Q: What is the starting design, and how does it sit on its target?

Target, a bacterial toxin-antitoxin system's antitoxin subunit: MPLDASRYLQLTDDEIEHIDQFLFRFAKLQDAIGEKLFIAMLEFLKEENLRSKPFIDILNRLEQLELLEDKNVWLELRKIRNSIAHQYEDEPKQATDALNTIYQAKATLDSIYSLLKTRYISFQDQSYG

Starting minibinder, 78 residues: MSEREYYEEEGLEVFAEIFEMAMEPGATDKEKAELLSFAFEGLDLLMALDKPGMLKRLRRFFRRFRRYRRRFRRRLRQ

A model of the two together, with the target as the first chain:
Amino acid sequence: MPLDASRYLQLTDDEIEHIDQFLFRFAKLQDAIGEKLFIAMLEFLKEENLRSKPFIDILNRLEQLELLEDKNVWLELRKIRNSIAHQYEDEPKQATDALNTIYQAKATLDSIYSLLKTRYISFQDQSYG
Amino acid sequence: MSEREYYEEEGLEVFAEIFEMAMEPGATDKEKAELLSFAFEGLDLLMALDKPGMLKRLRRFFRRFRRYRRRFRRRLRQ
């Protein structure tokens, strides 16, 4: 549920800690997928010269292979992830808007991960068949 | 630090180690596939840690991965 400014001001220490854990998890999970899992998936499919490619070329190849629906969605998640390092406690409305944006971005991250997993399972089943 | 926080951070470290193992020069194609399966299993659990029962499954996952890691490293040494 979206957080409003009134509820933000009433957050307990435990609730703030839970929010901080969520932000840390979102950032680390996105990094793990983008820096490791995308590459590992392409290596599983026997793609060559992955380490010499710019990251945009990795995303383009994932799109071509239907492992990523839209590279621009990933790039937006990257922008949101980078904003976590600059989060502020200035005004409750600004803080809640940033947190709600990250909460919604988690669902998008889940969807991207789910597609990769579905494709991986499909490739495994066909390879063993 | 809570038990959940501890296993969450350990899970991210294990995830990174899986990819380092897959990049070892002596890792076979079969081992790389097994490691990628571990990576997906670990991420499933980390993505769902807010759900009931996931911490127990994560502990079981760590035990299975550590046993696999010991065999993998022993094989590379030989």

A: It lies across a largely helical surface. Its first helix runs from target Q21 and R25 to E43 and R51, while its second sets L36 and F40 against a patch including target L37, F44, Y113 and Y120. The structures, and every verdict on binding, come from computation rather than measurement. Each design is compared with the reference, the best so far.

Q: What happens with M23F and D29P together?

A: Binder M23 touches target E43 and R51, and D29 forms a salt bridge with target K46. The pair gives a predicted loss. F23 meets target I39 and E43, while P29 has no lasting contact. Either change could be responsible.

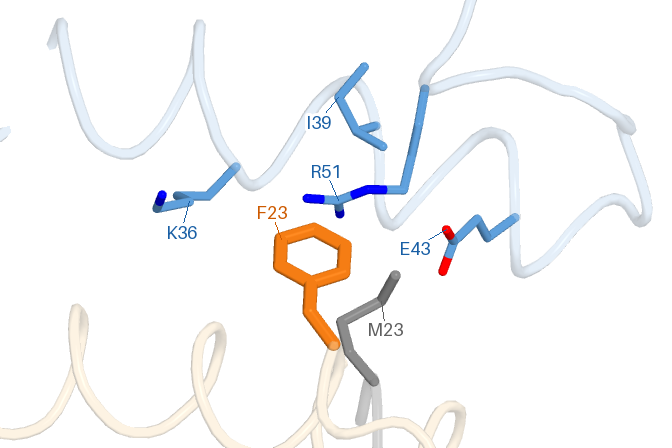
M23F near target I39, E43 and R51, with the old side chain gray, the new orange and target residues blue. Throughout, dashed lines are the polar contacts of just the one model drawn; the text counts only contacts that most of the models share.

Q: What about L36Y?

A: Binder L36 nestles among target A40, M41, F44 and Y120. The predicted loss is large. Tyrosine misses target M41, and binder F19 and F40 also shed contacts, suggesting that the bulky ring disturbs the surrounding fit.

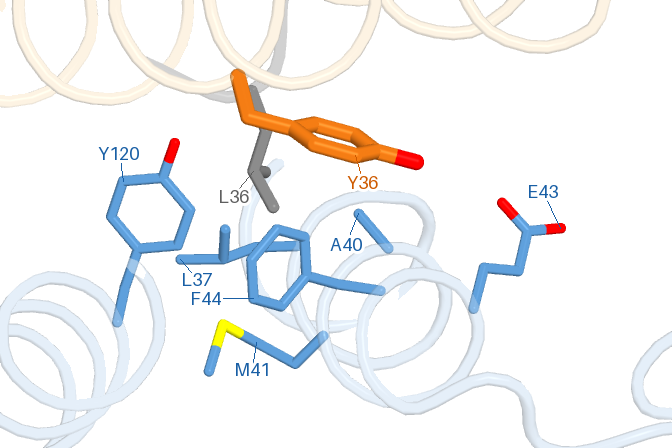
L36Y among target A40, M41, F44 and Y120.

Q: And F15V?

A: Binder F15 rests on target A32. This is a predicted gain and becomes the reference. Valine has no stable contact, but binder L46 reaches target L29 and S37 adds a backbone hydrogen bond to target Y120. Removing the ring may let the helices settle.

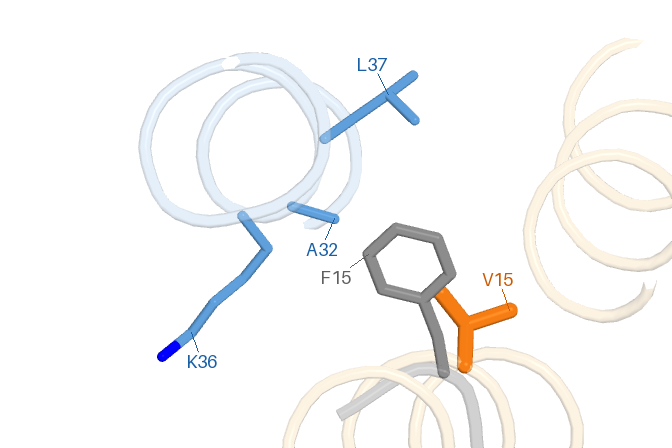
F15V near target A32, K36 and L37.

Q: How does M47I fare?

A: Binder M47 touches target L29, L109, D110 and Y113. Predicted binding holds level, so methionine stays. Isoleucine keeps target L29 and Y113, which may be enough here.

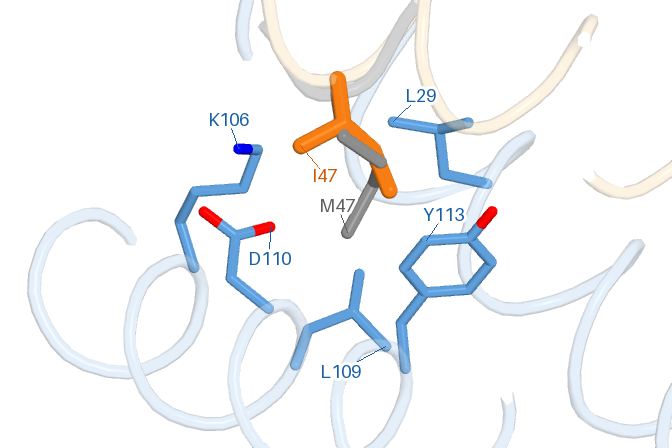
M47I near target L29, L109, D110 and Y113.

Q: What does L36F do?

A: In this reference, binder L36 contacts target A40, F44 and Y120. A predicted loss follows. Phenylalanine keeps those partners, but binder A33 and S37 lose backbone hydrogen bonds to target Y120, perhaps because the ring needs more room.

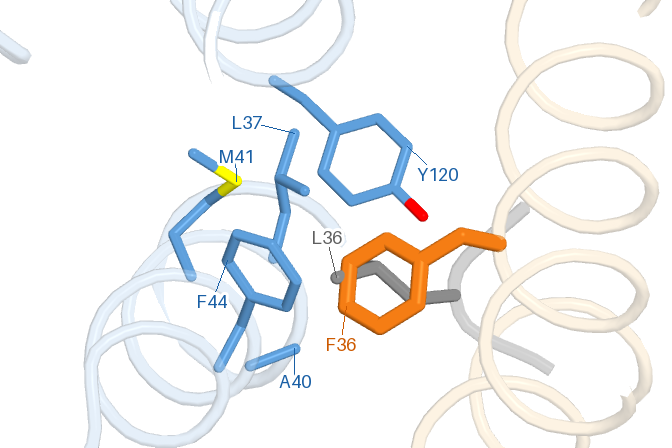
L36F beside target A40, F44 and Y120.

Q: And E9A?

A: Binder E9 has no persistent target contact. The prediction is essentially unchanged, and glutamate stays. Alanine makes none either, which probably explains the tie.

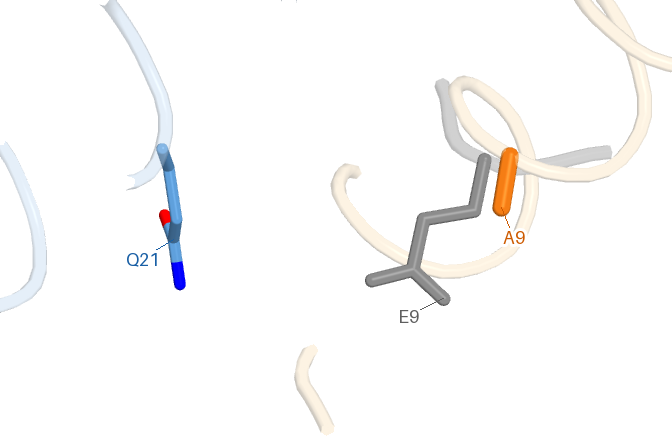
E9A near target Q21.

Q: What comes of L36N?

A: Binder L36 lies against target A40, F44 and Y120. The change brings a large predicted loss. Asparagine retains only target Y120, to which binder S37 stops hydrogen bonding. A polar amide seems poorly suited to this greasy pocket.

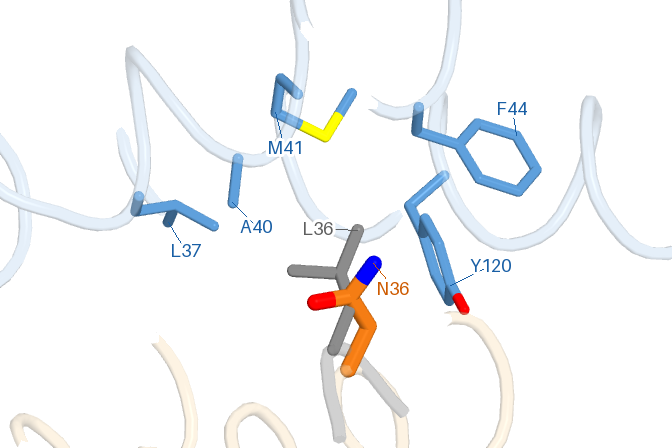
L36N beside target A40, F44 and Y120.

Q: How about F19W?

A: Binder F19 leans on target K36, L37 and A40. A large loss is predicted. Tryptophan has the same neighbors, while binder L12 and L46 part from target F24 and L29, respectively. Its bulk may shift the binder, though the local contacts don't explain the drop.

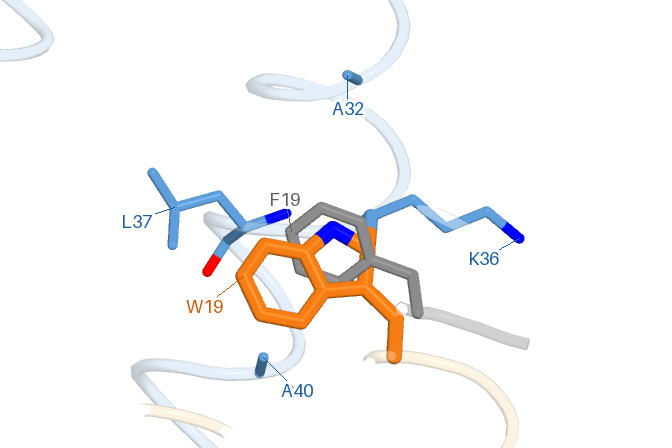
F19W near target K36, L37 and A40.

Q: And F19K?

A: Binder F19 again starts against target K36, L37 and A40. A predicted gain makes this the reference, with V15 retained. Lysine lies along target K36 and I39, binder V15 and A16 reach target K36, and E20 forms a salt bridge with target R51. A slim, flexible chain apparently fits better than a ring.

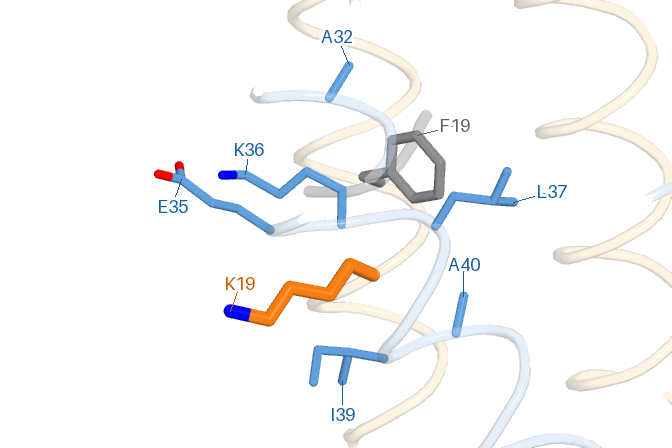
F19K near target E35, K36 and I39.

Q: What happens with F40A?

A: Binder F40 spans target L37, Y113, L116, K117 and Y120. The result is a large predicted loss. Alanine keeps only contact with target K117 and the backbone hydrogen bond to target Y113, probably leaving a hydrophobic hollow unfilled.

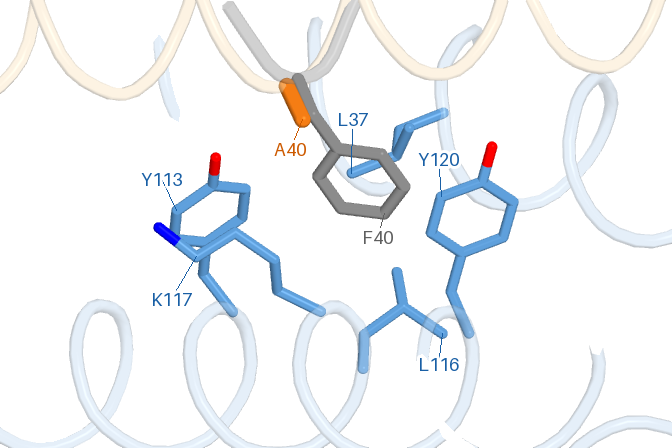
F40A among target L37, Y113, L116, K117 and Y120.

Q: And S37Y with F40M?

A: Binder S37 hydrogen bonds to target Y120 and Q124, and F40 fills that hollow. Together the changes give a predicted loss. Y37 touches target Y120 without those bonds, and M40 stops packing against target Y113, though its backbone bond survives. Either could matter.

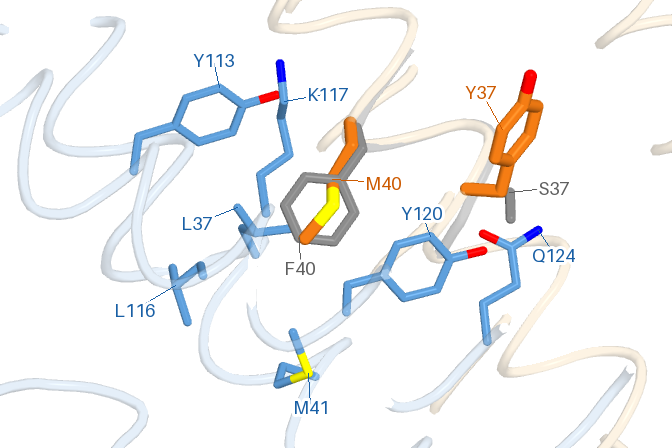
F40M and S37Y near target Y113, Y120 and Q124.

Q: What about M23N with F40I?

A: Binder M23 now contacts target I39, E43, L50 and R51, while F40 sits between target Y113 and Y120. This design shows a large predicted loss. Its placement is too uncertain to read contacts from, and neither change can be singled out.

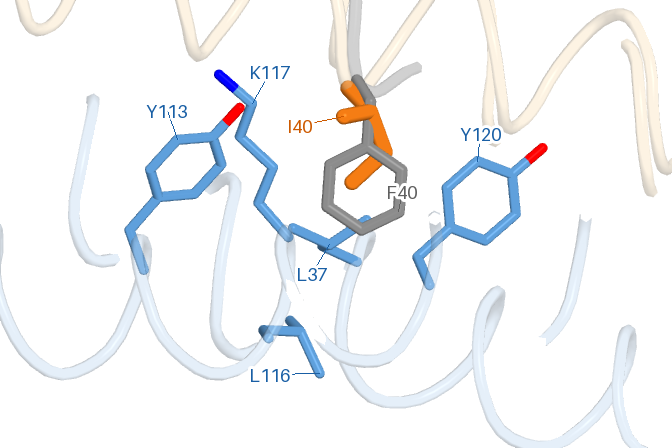
F40I near target L37, Y113 and Y120.

Q: How does L36R do?

A: Binder L36 is surrounded by target A40, M41, F44 and Y120. The predicted loss is again large. Arginine holds only target F44 and Y120, and its long, charged chain is probably hard to bury here.

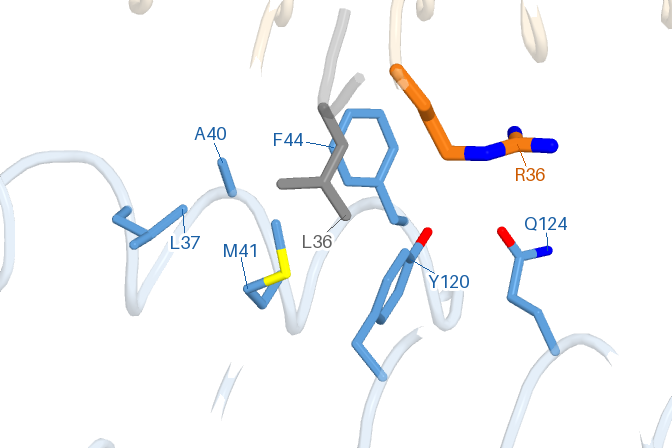
L36R among target A40, M41, F44 and Y120.

Q: And L36M with L46I?

A: Binder L36 occupies the same pocket, and L46 grazes target L29. Neither gain nor loss is predicted, so the reference stands. M36 preserves all of leucine's partners, while I46 has no regular contact. Methionine plausibly fits because it is nonpolar and pliable.

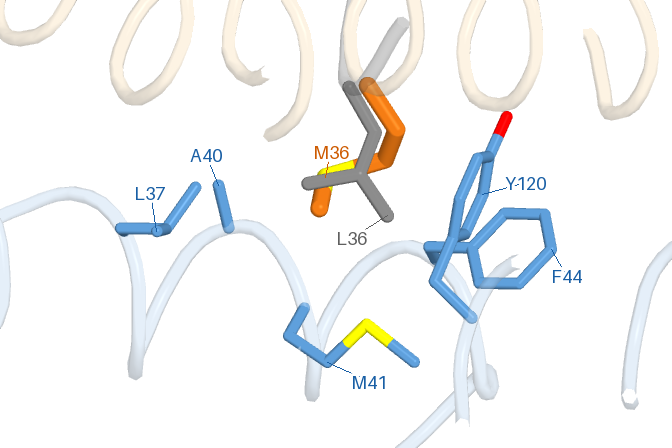
L36M among target A40, M41, F44 and Y120.

Q: What does D29P do alone?

A: Binder D29 pairs with target K46. The prediction is about even, and aspartate stays. Proline still touches target K46, suggesting that the salt bridge is dispensable in this design.

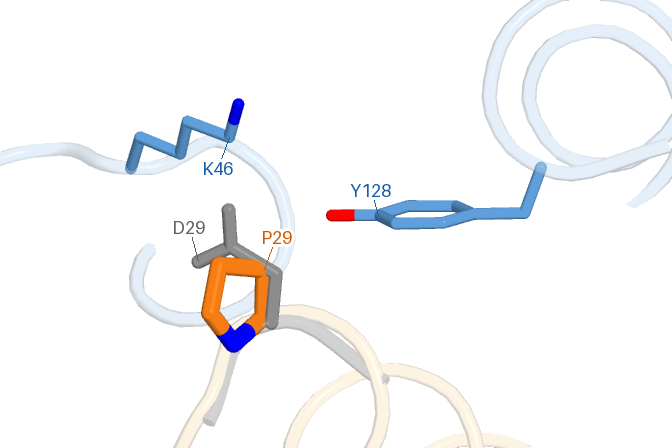
D29P near target K46 and Y128.

Q: How about E8F with G42V?

A: Binder E8 forms a salt bridge with target R25, and G42 has no settled contact. The pair yields a predicted gain and joins the reference. F8 spreads over target F24, R25, K28 and L29, binder E5 now pairs with target R25, and V42 remains unengaged. The ring's new packing is the likelier cause, but valine could also steady the helix.

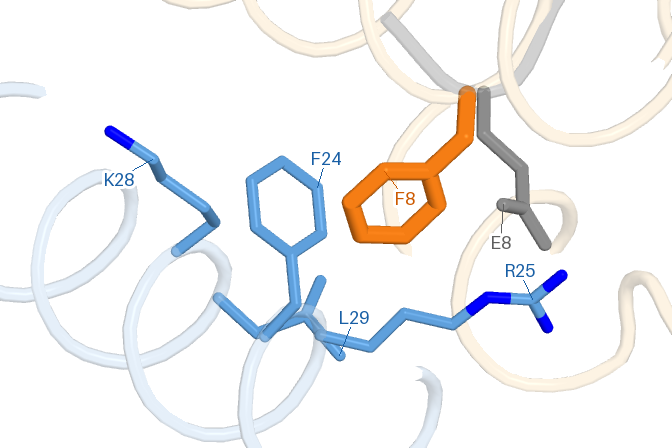
E8F beside target F24, R25, K28 and L29.

Q: And E9M with L43M?

A: Binder E9 now touches target F24, and L43 meets target L37 and Y113. Predicted binding is much the same, so neither change is kept. M9 stays on target F24, while M43 contacts target I33 and Y113, apparently an even trade.

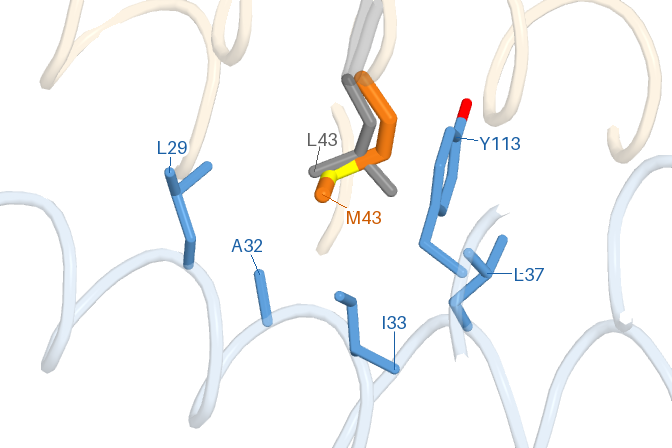
L43M near target I33, L37 and Y113.

Q: What do M23F and D29P do in this reference?

A: Binder M23 contacts target I39, E43, L50 and R51, and D29 pairs with target K46. This time the prediction is a tie, leaving the reference in place. F23 keeps all those partners, and P29 brushes target K46. The pair's earlier loss suggests that its effect depends on the rest of the binder.

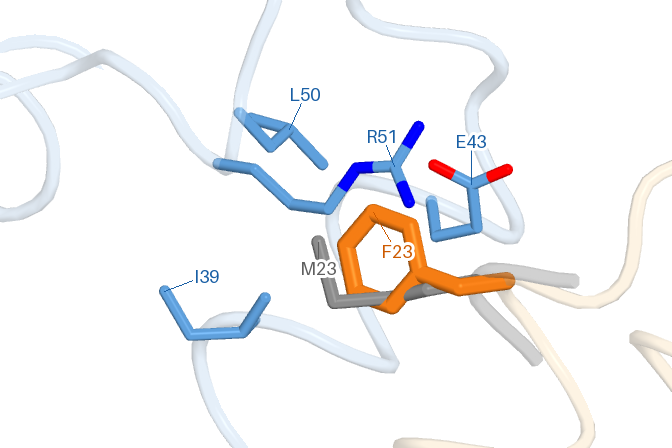
M23F near target I39, E43, L50 and R51.

Q: Which design ranks best overall?

A: The one carrying E8F, F15V, F19K and G42V, a large predicted gain over the start with a confidently modelled interface.

Its sequence: MSEREYYFEEGLEVVAEIKEMAMEPGATDKEKAELLSFAFEVLDLLMALDKPGMLKRLRRFFRRFRRYRRRFRRRLRQ

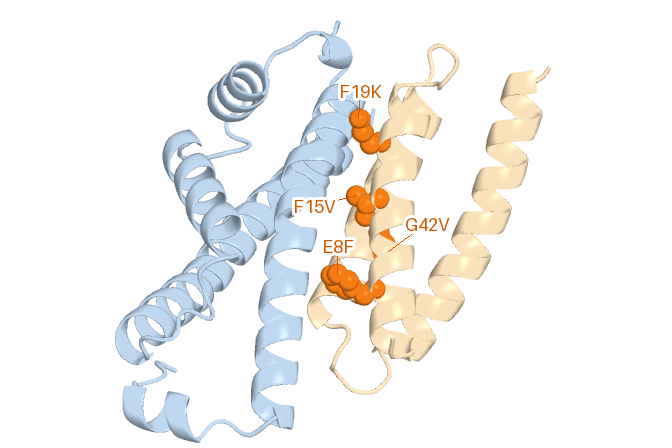
The final complex, with the target pale blue, the binder pale orange and side chains differing from the start as orange spheres.

Q: What does this target want from a binder?

A: The predictions favor a hydrophobic core on the binder's second helix. Position 36 needs a medium-sized nonpolar chain, leucine or perhaps methionine, against target A40, M41, F44 and Y120. Rings, asparagine and arginine are best avoided there. Binder position 40 favors phenylalanine beside target Y113 and L116, since every design replacing it ranks lower. Around this core, binder S37 hydrogen bonds to target Y120, and D44 pairs with target K117.

On the first helix, the predictions favor a smaller side chain such as valine at 15 and flexible lysine at 19, where tryptophan is especially costly. A ring appears welcome at binder position 8, against target F24 and L29, though that evidence comes only together with G42V. Binder positions 9, 29, 43, 46 and 47 can tolerate the changes tried, with no predicted gain.